# Mutating a nanobody against TonB

The target is the energy transducer TonB from Sphingomonadales, possibly a single domain of it: MAFNLTPGLRRRPDRPAAAPYGPPAPPSSAPGDSERVGTAPNGEPLYAAQWYEEPRAEMLRSYLSTARGPGWGLIACRTAPDFRVEDCVPLDEYPQGSQINRSVLAAAWEFRVRPPRRGGESLVGAWVRIRIDYDLRRQP

The starting binder is a 116-residue nanobody: QLQLVESGGGLVQAGGSMRLSCAASGSVSSDLSGWHRQAPGKQRELVAAILDDNAIYDDSVKGRFTISRDNTKNTVYLQMNSLKVEDTAVYYCARPDSLTSLRPYWGQGTQVTVSS

Modelled complex:
């Protein structure tokens, strides 16, 4: 539906409480900085993903055709040069056992994601959380 | 270390058929292999992938193209039938080293040109 193929936060659990950081640092407050949404598997900050290029719906549908939907998959990935992602781990999927996360992981090698931004700098190697919604409103 | 070599491209008339091959050398046990293409002025796009024993196709080629794998030859094939001029592109074989690391290995590409 309207949020089906967009990256980043679409759910209340993805938003941390509005906890203040320490004294504000101007570079980390710059417009366009990525939102921290959790902790990566290695303990580093996990940021909401921003697409460099949104994946096409037909491409995702092809990967998801082997999964049981409707539902969603949530993964965390380390950003890499050329807008790629690597070292992805599944975080959660609904329904459990749907295989949606396996399909999302298989599709992820085709994702083009901006590295997280902090203080106006792109942080290649920093971690992003990616959510893919599988909506049955698309044609069979 | 994985190396991928495409073969089988060339010139073909619309309505014709062509088979691309992608031979892998080196140690690979990834369950995912795929074919992508890039037409002039366009971004590289998925054509077909095979995940385990399940084939995945872009809607534009579904019913015309078939991806398959021969594990004894460590080779992935793309059979292309009913070719159209819009299928003209450089076709790349691609394979990540695993579903989690996702480090892509790409072949050099093979040109497919479909004339009307």
């Amino acid at each position: 539906m309207a949020f089906n193929l967009t990256p980043g936060l679409r759910r209340r659990p993805d938003r941390p409480a509005a906890a203040p950081y320490g004294p504000p640092a101007p570079p980390s407050s710059a417009p366009g900085d990525s939102e921290r949404v959790g902790t990566a598997p290695n303990g580093e900050p996990l940021y909401a993903a921003q697409w460099y290029e949104e994946p096409r719906a037909e491409m995702l549908r092809s990967y998801l055709s082997t999964a049981r939907g409707p539902g969603w998959g949530l993964i965390a990935c380390r950003t890499a040069p050329d807008f790629r992602v690597e070292d992805c781990v599944p975080l959660d999927e609904y329904p459990q056992g749907s295989q949606i996360n396996r399909s999302v992981l298989a599709a992820a090698w085709e994702f083009r994601v901006r590295p997280p931004r902090r203080g106006g700098e792109s942080l290649v190697g920093a971690w992003v959380r990616i959510r893919i919604d599988y909506d049955l409103r698309r044609q069979p | 270390q994985l190396q991928l070599v495409e073969s089988g491209g060339g010139l073909v008339q619309a309505g014709g058929s062509m088979r691309l091959s992608c031979a892998a050398s080196g140690s690979v046990s990834s369950d995912l292999s795929g074919w992508h293409r890039q037409a002039p002025g366009k971004q590289r796009e998925l054509v077909a992938a095979i995940l385990d024993d399940n084939a995945i196709y872009d809607d534009s080629v579904k019913g015309r193209f078939t991806i398959s794998r021969d594990n004894t030859k460590n080779t992935v094939y793309l059979q292309m039938n009913s070719l159209k001029v819009e299928d003209t592109a450089v076709y790349y074989c691609a394979r990540p080293d695993s579903l989690t690391s996702l480090r892509p290995y790409w072949g050099q590409g093979t040109q497919v040109t479909v004339s009307s």

The site spans two helical stretches of the target, one bearing Ser62 and Tyr63, the other Arg102, Ala106 and Trp109, along with a strand-and-loop segment around Asp87 and Cys88. Numbering is sequential along each chain and follows no antibody scheme.

All structures and outcomes here come from computational prediction, with nothing measured. Each variant is compared with the parent sequence, meaning the best design so far.

1. Do L51F and T100A together help or hurt? They are predicted to help. In CDR2, Leu51 touches only the target's Ala106, while Phe51 also reaches Tyr63, Arg102 and Ser103. In CDR3, Ala100 keeps threonine's backbone hydrogen bonds to target Asp87 and Cys88. New polar contacts appear elsewhere, including a hydrogen bond from binder Asn54 to target Ser65. The ring plausibly fills spare room, though neither mutation is tested alone. Both carry forward.

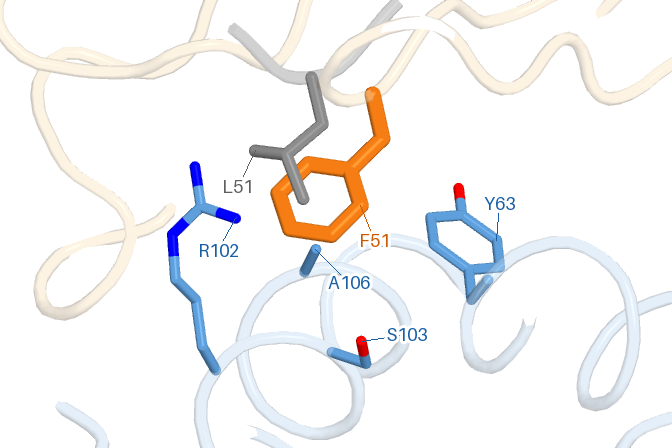
L51F beside target Tyr63, Arg102, Ser103 and Ala106, with the old side chain gray, the new one orange and target residues blue. Here and below, any dashes link polar atoms that lie close in one sampled model; the text goes by what most predictions agree on, which may be fewer bonds.

2. Imagine the parent sequence with L32F and F51V: how would its affinity compare? Predicted affinity is far lower, and both are dropped. In the parent, binder Leu32 and Phe51 share the target's Ala106, with Leu32 also against Trp109. The variant has no reliable modelled placement, so contacts cannot show which mutation is responsible.

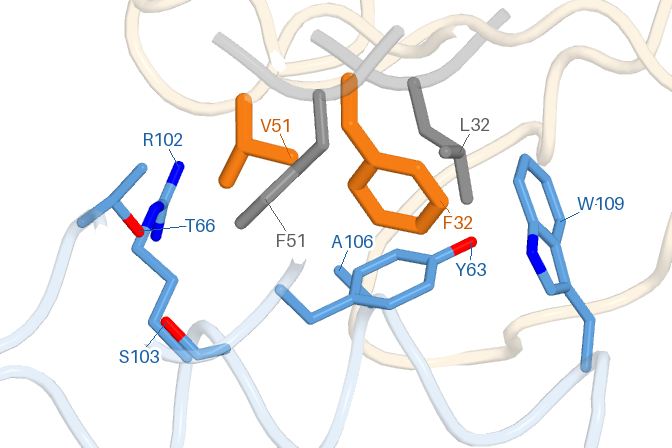
F51V and L32F with target Tyr63, Thr66, Arg102, Ser103, Ala106 and Trp109.

3. Where does L102G belong: stronger binder, weaker binder or no change? Stronger, by prediction, and it joins the parent sequence. Binder Leu102 rests against target Ala108 and Trp109, whereas glycine makes no lasting contact. Binder Pro104 now meets Trp109, so removing the side chain may let CDR3 settle more comfortably.

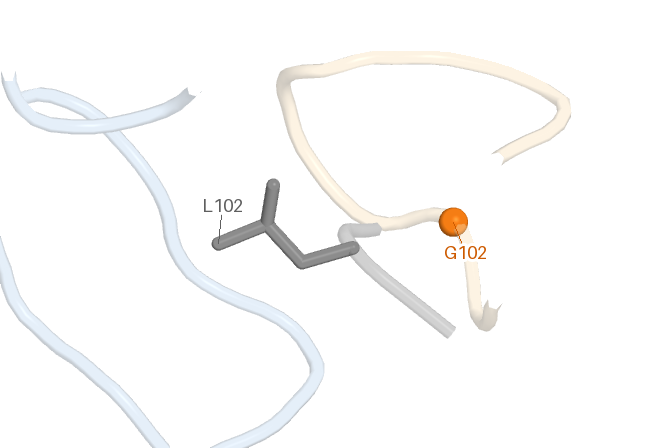
L102G, with the old binder laid onto the new pose and no target residue near enough to draw.

4. Does pairing I56L with R103Y help or hurt? It is predicted to hurt, so neither stays. Leu56 keeps isoleucine's contacts with target Ser62 and Tyr63. Tyr103 still touches target Glu86 but cannot make arginine's salt bridge. The binder also shifts, and its Lys62 loses a salt bridge to target Glu58. Lost charge pairing is a plausible cause, although the mutations are not separated.

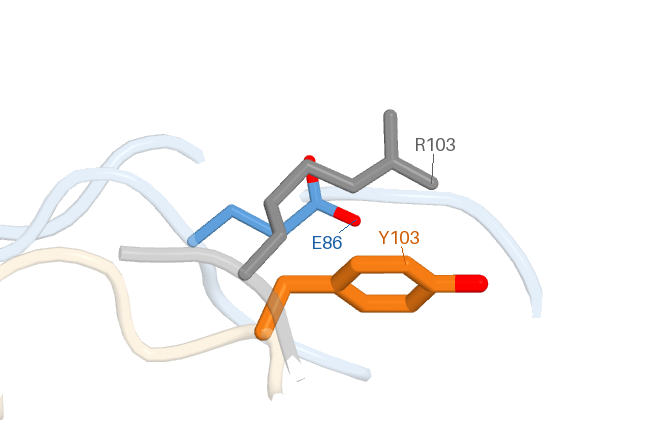
R103Y beside target Glu86.

5. Suppose only L32F changes: what happens to affinity? Predicted affinity falls sharply, and the parent sequence stands. Leucine nestles against target Ala106 and Trp109, while the phenylalanine variant finds no dependable binding arrangement. This mutation alone is enough to do the damage, perhaps because the ring is too bulky.

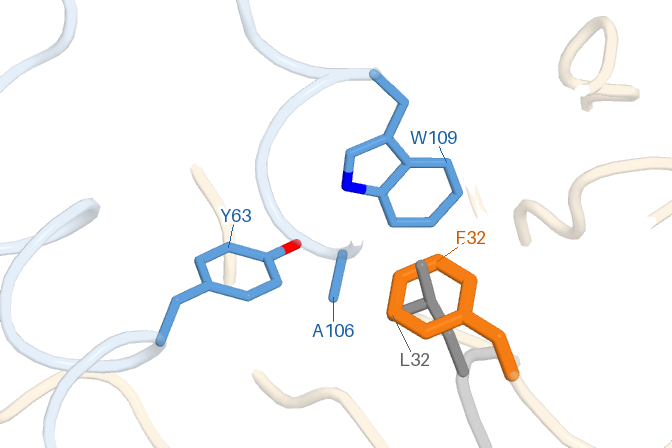
L32F with target Tyr63, Ala106 and Trp109.

6. Is S101V stronger, weaker or unchanged? Predicted binding is about unchanged, and serine stays. Ser101 only grazes target Asp87 and Cys88, whereas valine leans on Leu105 and Ala106. Binder Leu46 gains contact with target Trp109 as binder Ala94 loses it, and binder Ala100 loses its backbone bond to target Cys88. The gains and losses seem to cancel.

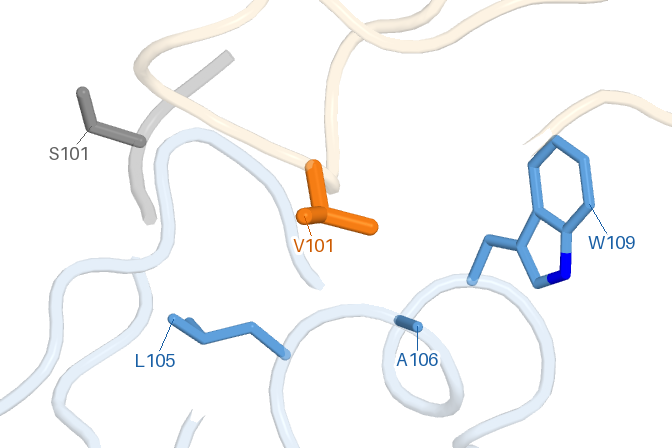
S101V with target Leu105, Ala106 and Trp109, the old binder laid onto the new pose.

7. Do L32M and N54D help or hurt? They hurt predicted binding badly and are discarded. The parent's Leu32 contacts target Ala106 and Trp109, and its Asn54 hydrogen-bonds to target Ser65. A longer, floppier side chain or a new negative charge could disturb these contacts, but there is no trustworthy structure to tell us which.

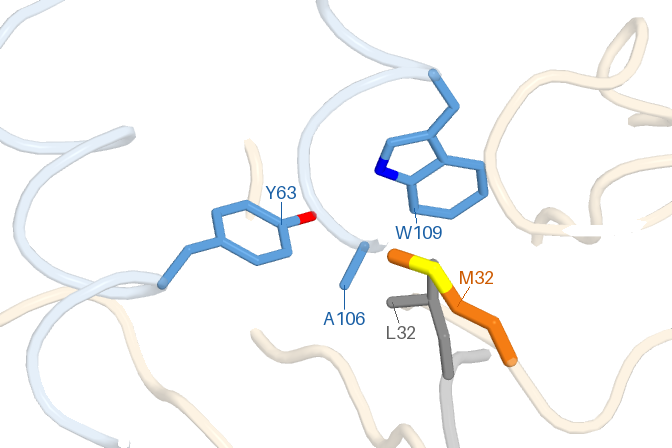
L32M with target Tyr63, Ala106 and Trp109.

8. Picture the parent sequence with D52W: how does affinity compare? It is computed to be lower, so aspartate stays. Asp52 forms a salt bridge with target Arg102, and tryptophan merely lies against that residue. Binder Phe51 also loses touch with target Arg102 and Ser103. Bulk appears a poor substitute for complementary charge here.

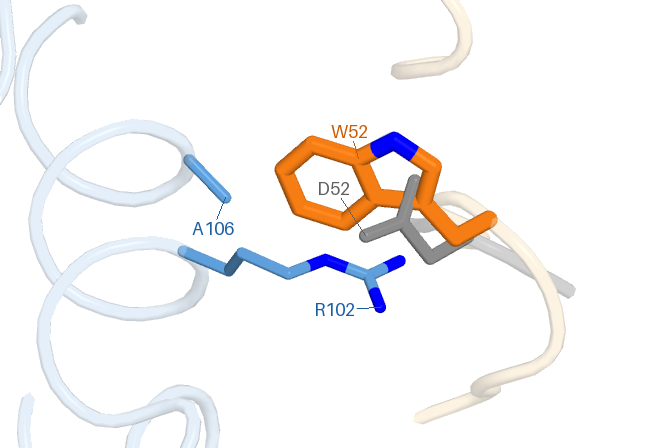
D52W with target Arg102 and Ala106, the old binder laid onto the new pose.

9. Which bin fits L32I: stronger, weaker or no change? Weaker in the prediction, and leucine remains. Isoleucine keeps the contacts with target Ala106 and Trp109 and even adds Tyr63, so the contacts do not explain the decline. Branching closer to the backbone may fit less well.

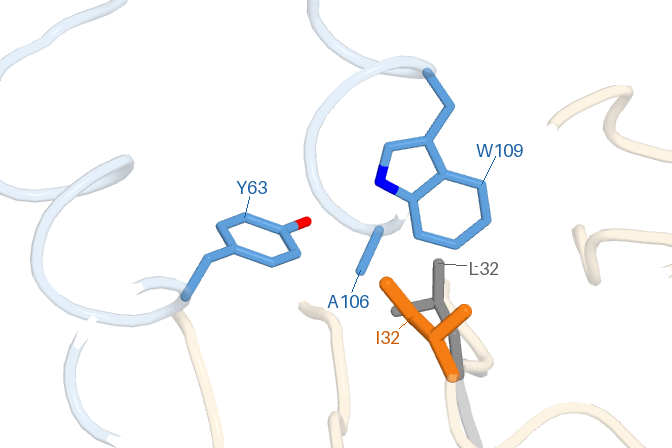
L32I with target Tyr63, Ala106 and Trp109.

10. Does A49S help or hurt? Neither, by prediction, and it is not adopted. Ala49 only brushes target Tyr63 and Trp109, and serine is similarly loose against these and Glu110. Binder Leu32 picks up Tyr63, but the added hydroxyl seems to find little to do.

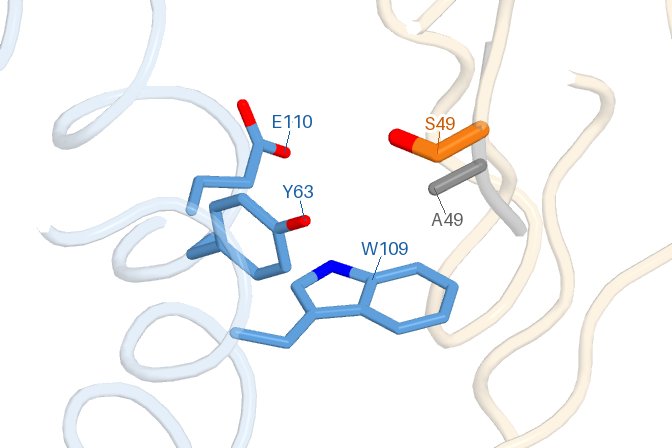
A49S with target Tyr63, Trp109 and Glu110.

11. Imagine adding G34D and R103F: where would affinity land? Far lower, the prediction says, and neither is kept. Binder Gly34 skims target Trp109, while binder Arg103 forms a salt bridge with target Glu86. Aspartate may crowd the tryptophan, and phenylalanine cannot pair charges, but without a credible modelled complex either explanation is tentative.

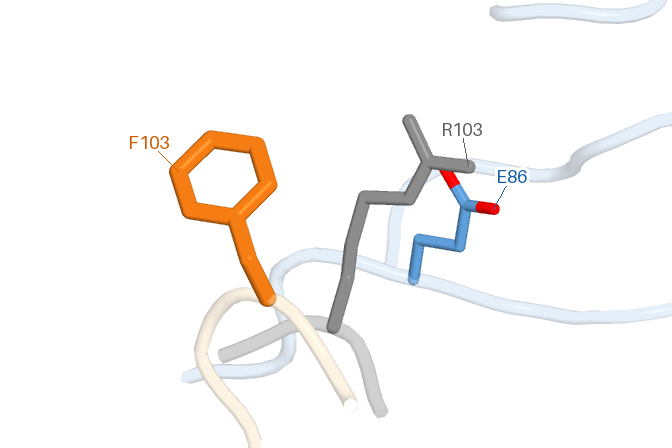
R103F with target Glu86, the variant laid onto the earlier design's pose.

12. Do L32F and F51Y make a stronger binder, a weaker one or no difference? A much weaker one is predicted, and both are dropped. The parent's Leu32 and Phe51 cover the target around Ala106, but this variant cannot be placed reliably. Since L32F alone is already so damaging, we learn little about tyrosine at position 51.

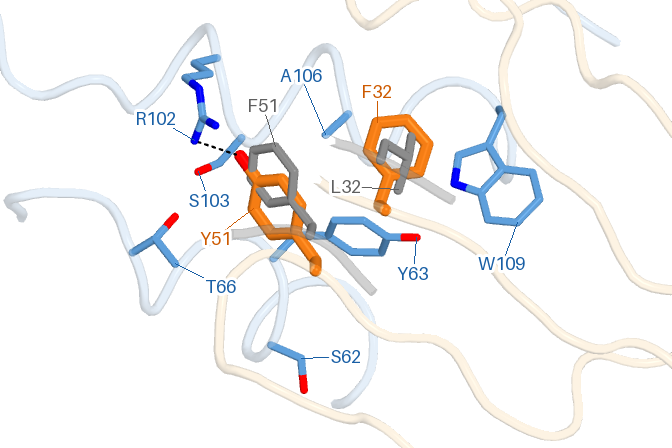
F51Y and L32F amid target residues including Tyr63, Arg102, Ala106 and Trp109.

13. Does P104Y help or hurt? It helps predicted binding and enters the parent sequence. Like proline, tyrosine contacts target Trp109, and its broad aromatic face may suit that partner better. In the binder's framework, Gln43 now meets target Asp82, and Arg44 gains a backbone hydrogen bond to target Arg84, despite their like charges. In exchange, binder Ala94 and Pro96 leave Trp109, and binder Ala100 loses its backbone bond to target Cys88.

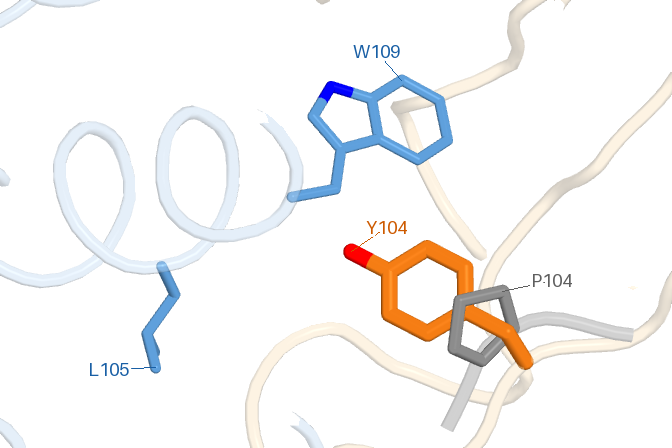
P104Y with target Leu105 and Trp109, the old binder laid onto the new pose.

14. With G102L and Y104S, how would affinity compare? It is expected to be lower, so neither carries forward. In the current parent, Gly102 makes backbone hydrogen bonds to target Asp87 and Cys88, which leucine trades for contact with Leu105. Ser104 hardly reaches target Trp109, where tyrosine sits snugly. Either loss could matter, consistent with the earlier single mutations at these positions.

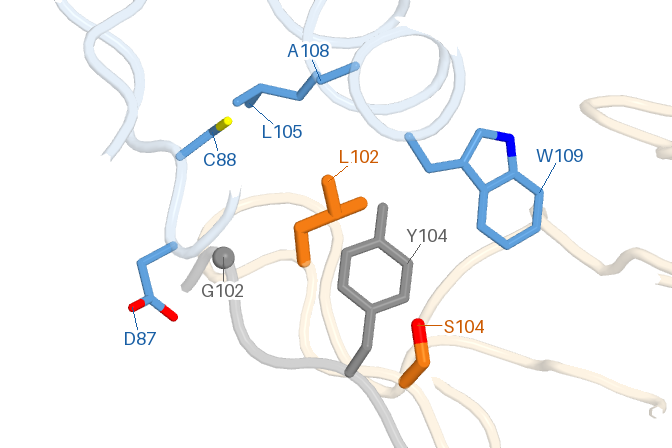
G102L and Y104S with target Asp87, Cys88, Leu105, Ala108 and Trp109.

15. How should F51W with A100Y be sorted: stronger, weaker or no change? Far weaker, by prediction, and the parent sequence stands. Binder Phe51 fits among target Tyr63, Arg102, Ser103 and Ala106, while binder Ala100 now touches target Pro90. Either larger ring might overfill its space, but the variant's placement is too uncertain to say.

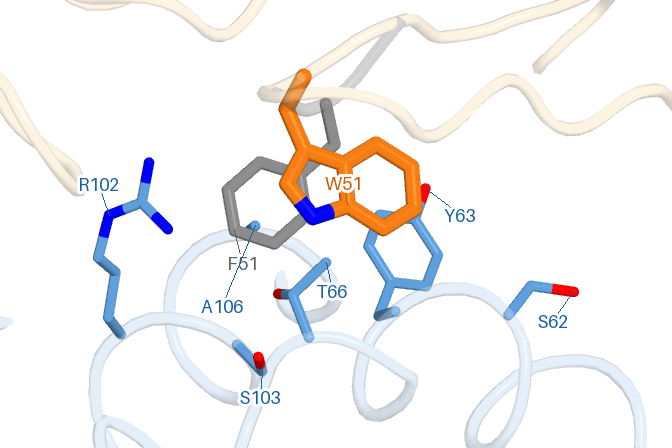
F51W near target Tyr63, Arg102, Ser103 and Ala106, the variant laid onto the earlier design's pose.

The best design carries L51F, T100A, L102G and P104Y, and is predicted to bind far better than the start: QLQLVESGGGLVQAGGSMRLSCAASGSVSSDLSGWHRQAPGKQRELVAAIFDDNAIYDDSVKGRFTISRDNTKNTVYLQMNSLKVEDTAVYYCARPDSLASGRYYWGQGTQVTVSS

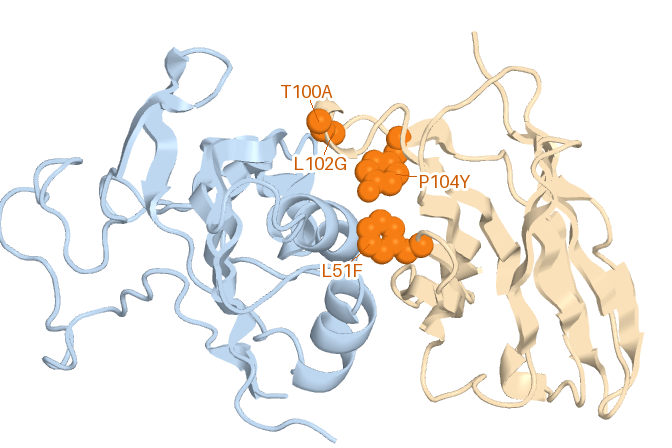
The final complex, with the target pale blue, the binder pale orange and side chains that differ from the start as orange spheres.

The predictions favor a closely fitted hydrophobic surface over the target's Ala106 and Trp109. On the binder, that means leucine at 32, tyrosine at 104 and phenylalanine at 51, though the last improves the design only as tested alongside alanine at 100. They also favor glycine at binder position 102, whose backbone ends up bonded to target Asp87 and Cys88.

Around this core, the favored design pairs binder Asp31 and Asp52 with target Arg102, and binder Asn54 with target Ser65. Of these, only Asp52 is tested alone. Keeping binder Arg103 looks prudent, although it is only ever replaced alongside another mutation.

The clearest things to avoid are reshaping binder Leu32, especially into phenylalanine, and trading the charge of Asp52 for bulk. Enlarging positions 51 and 100 together also fares very poorly. In these predictions, shape and charge appear to matter more than simply touching more of the target.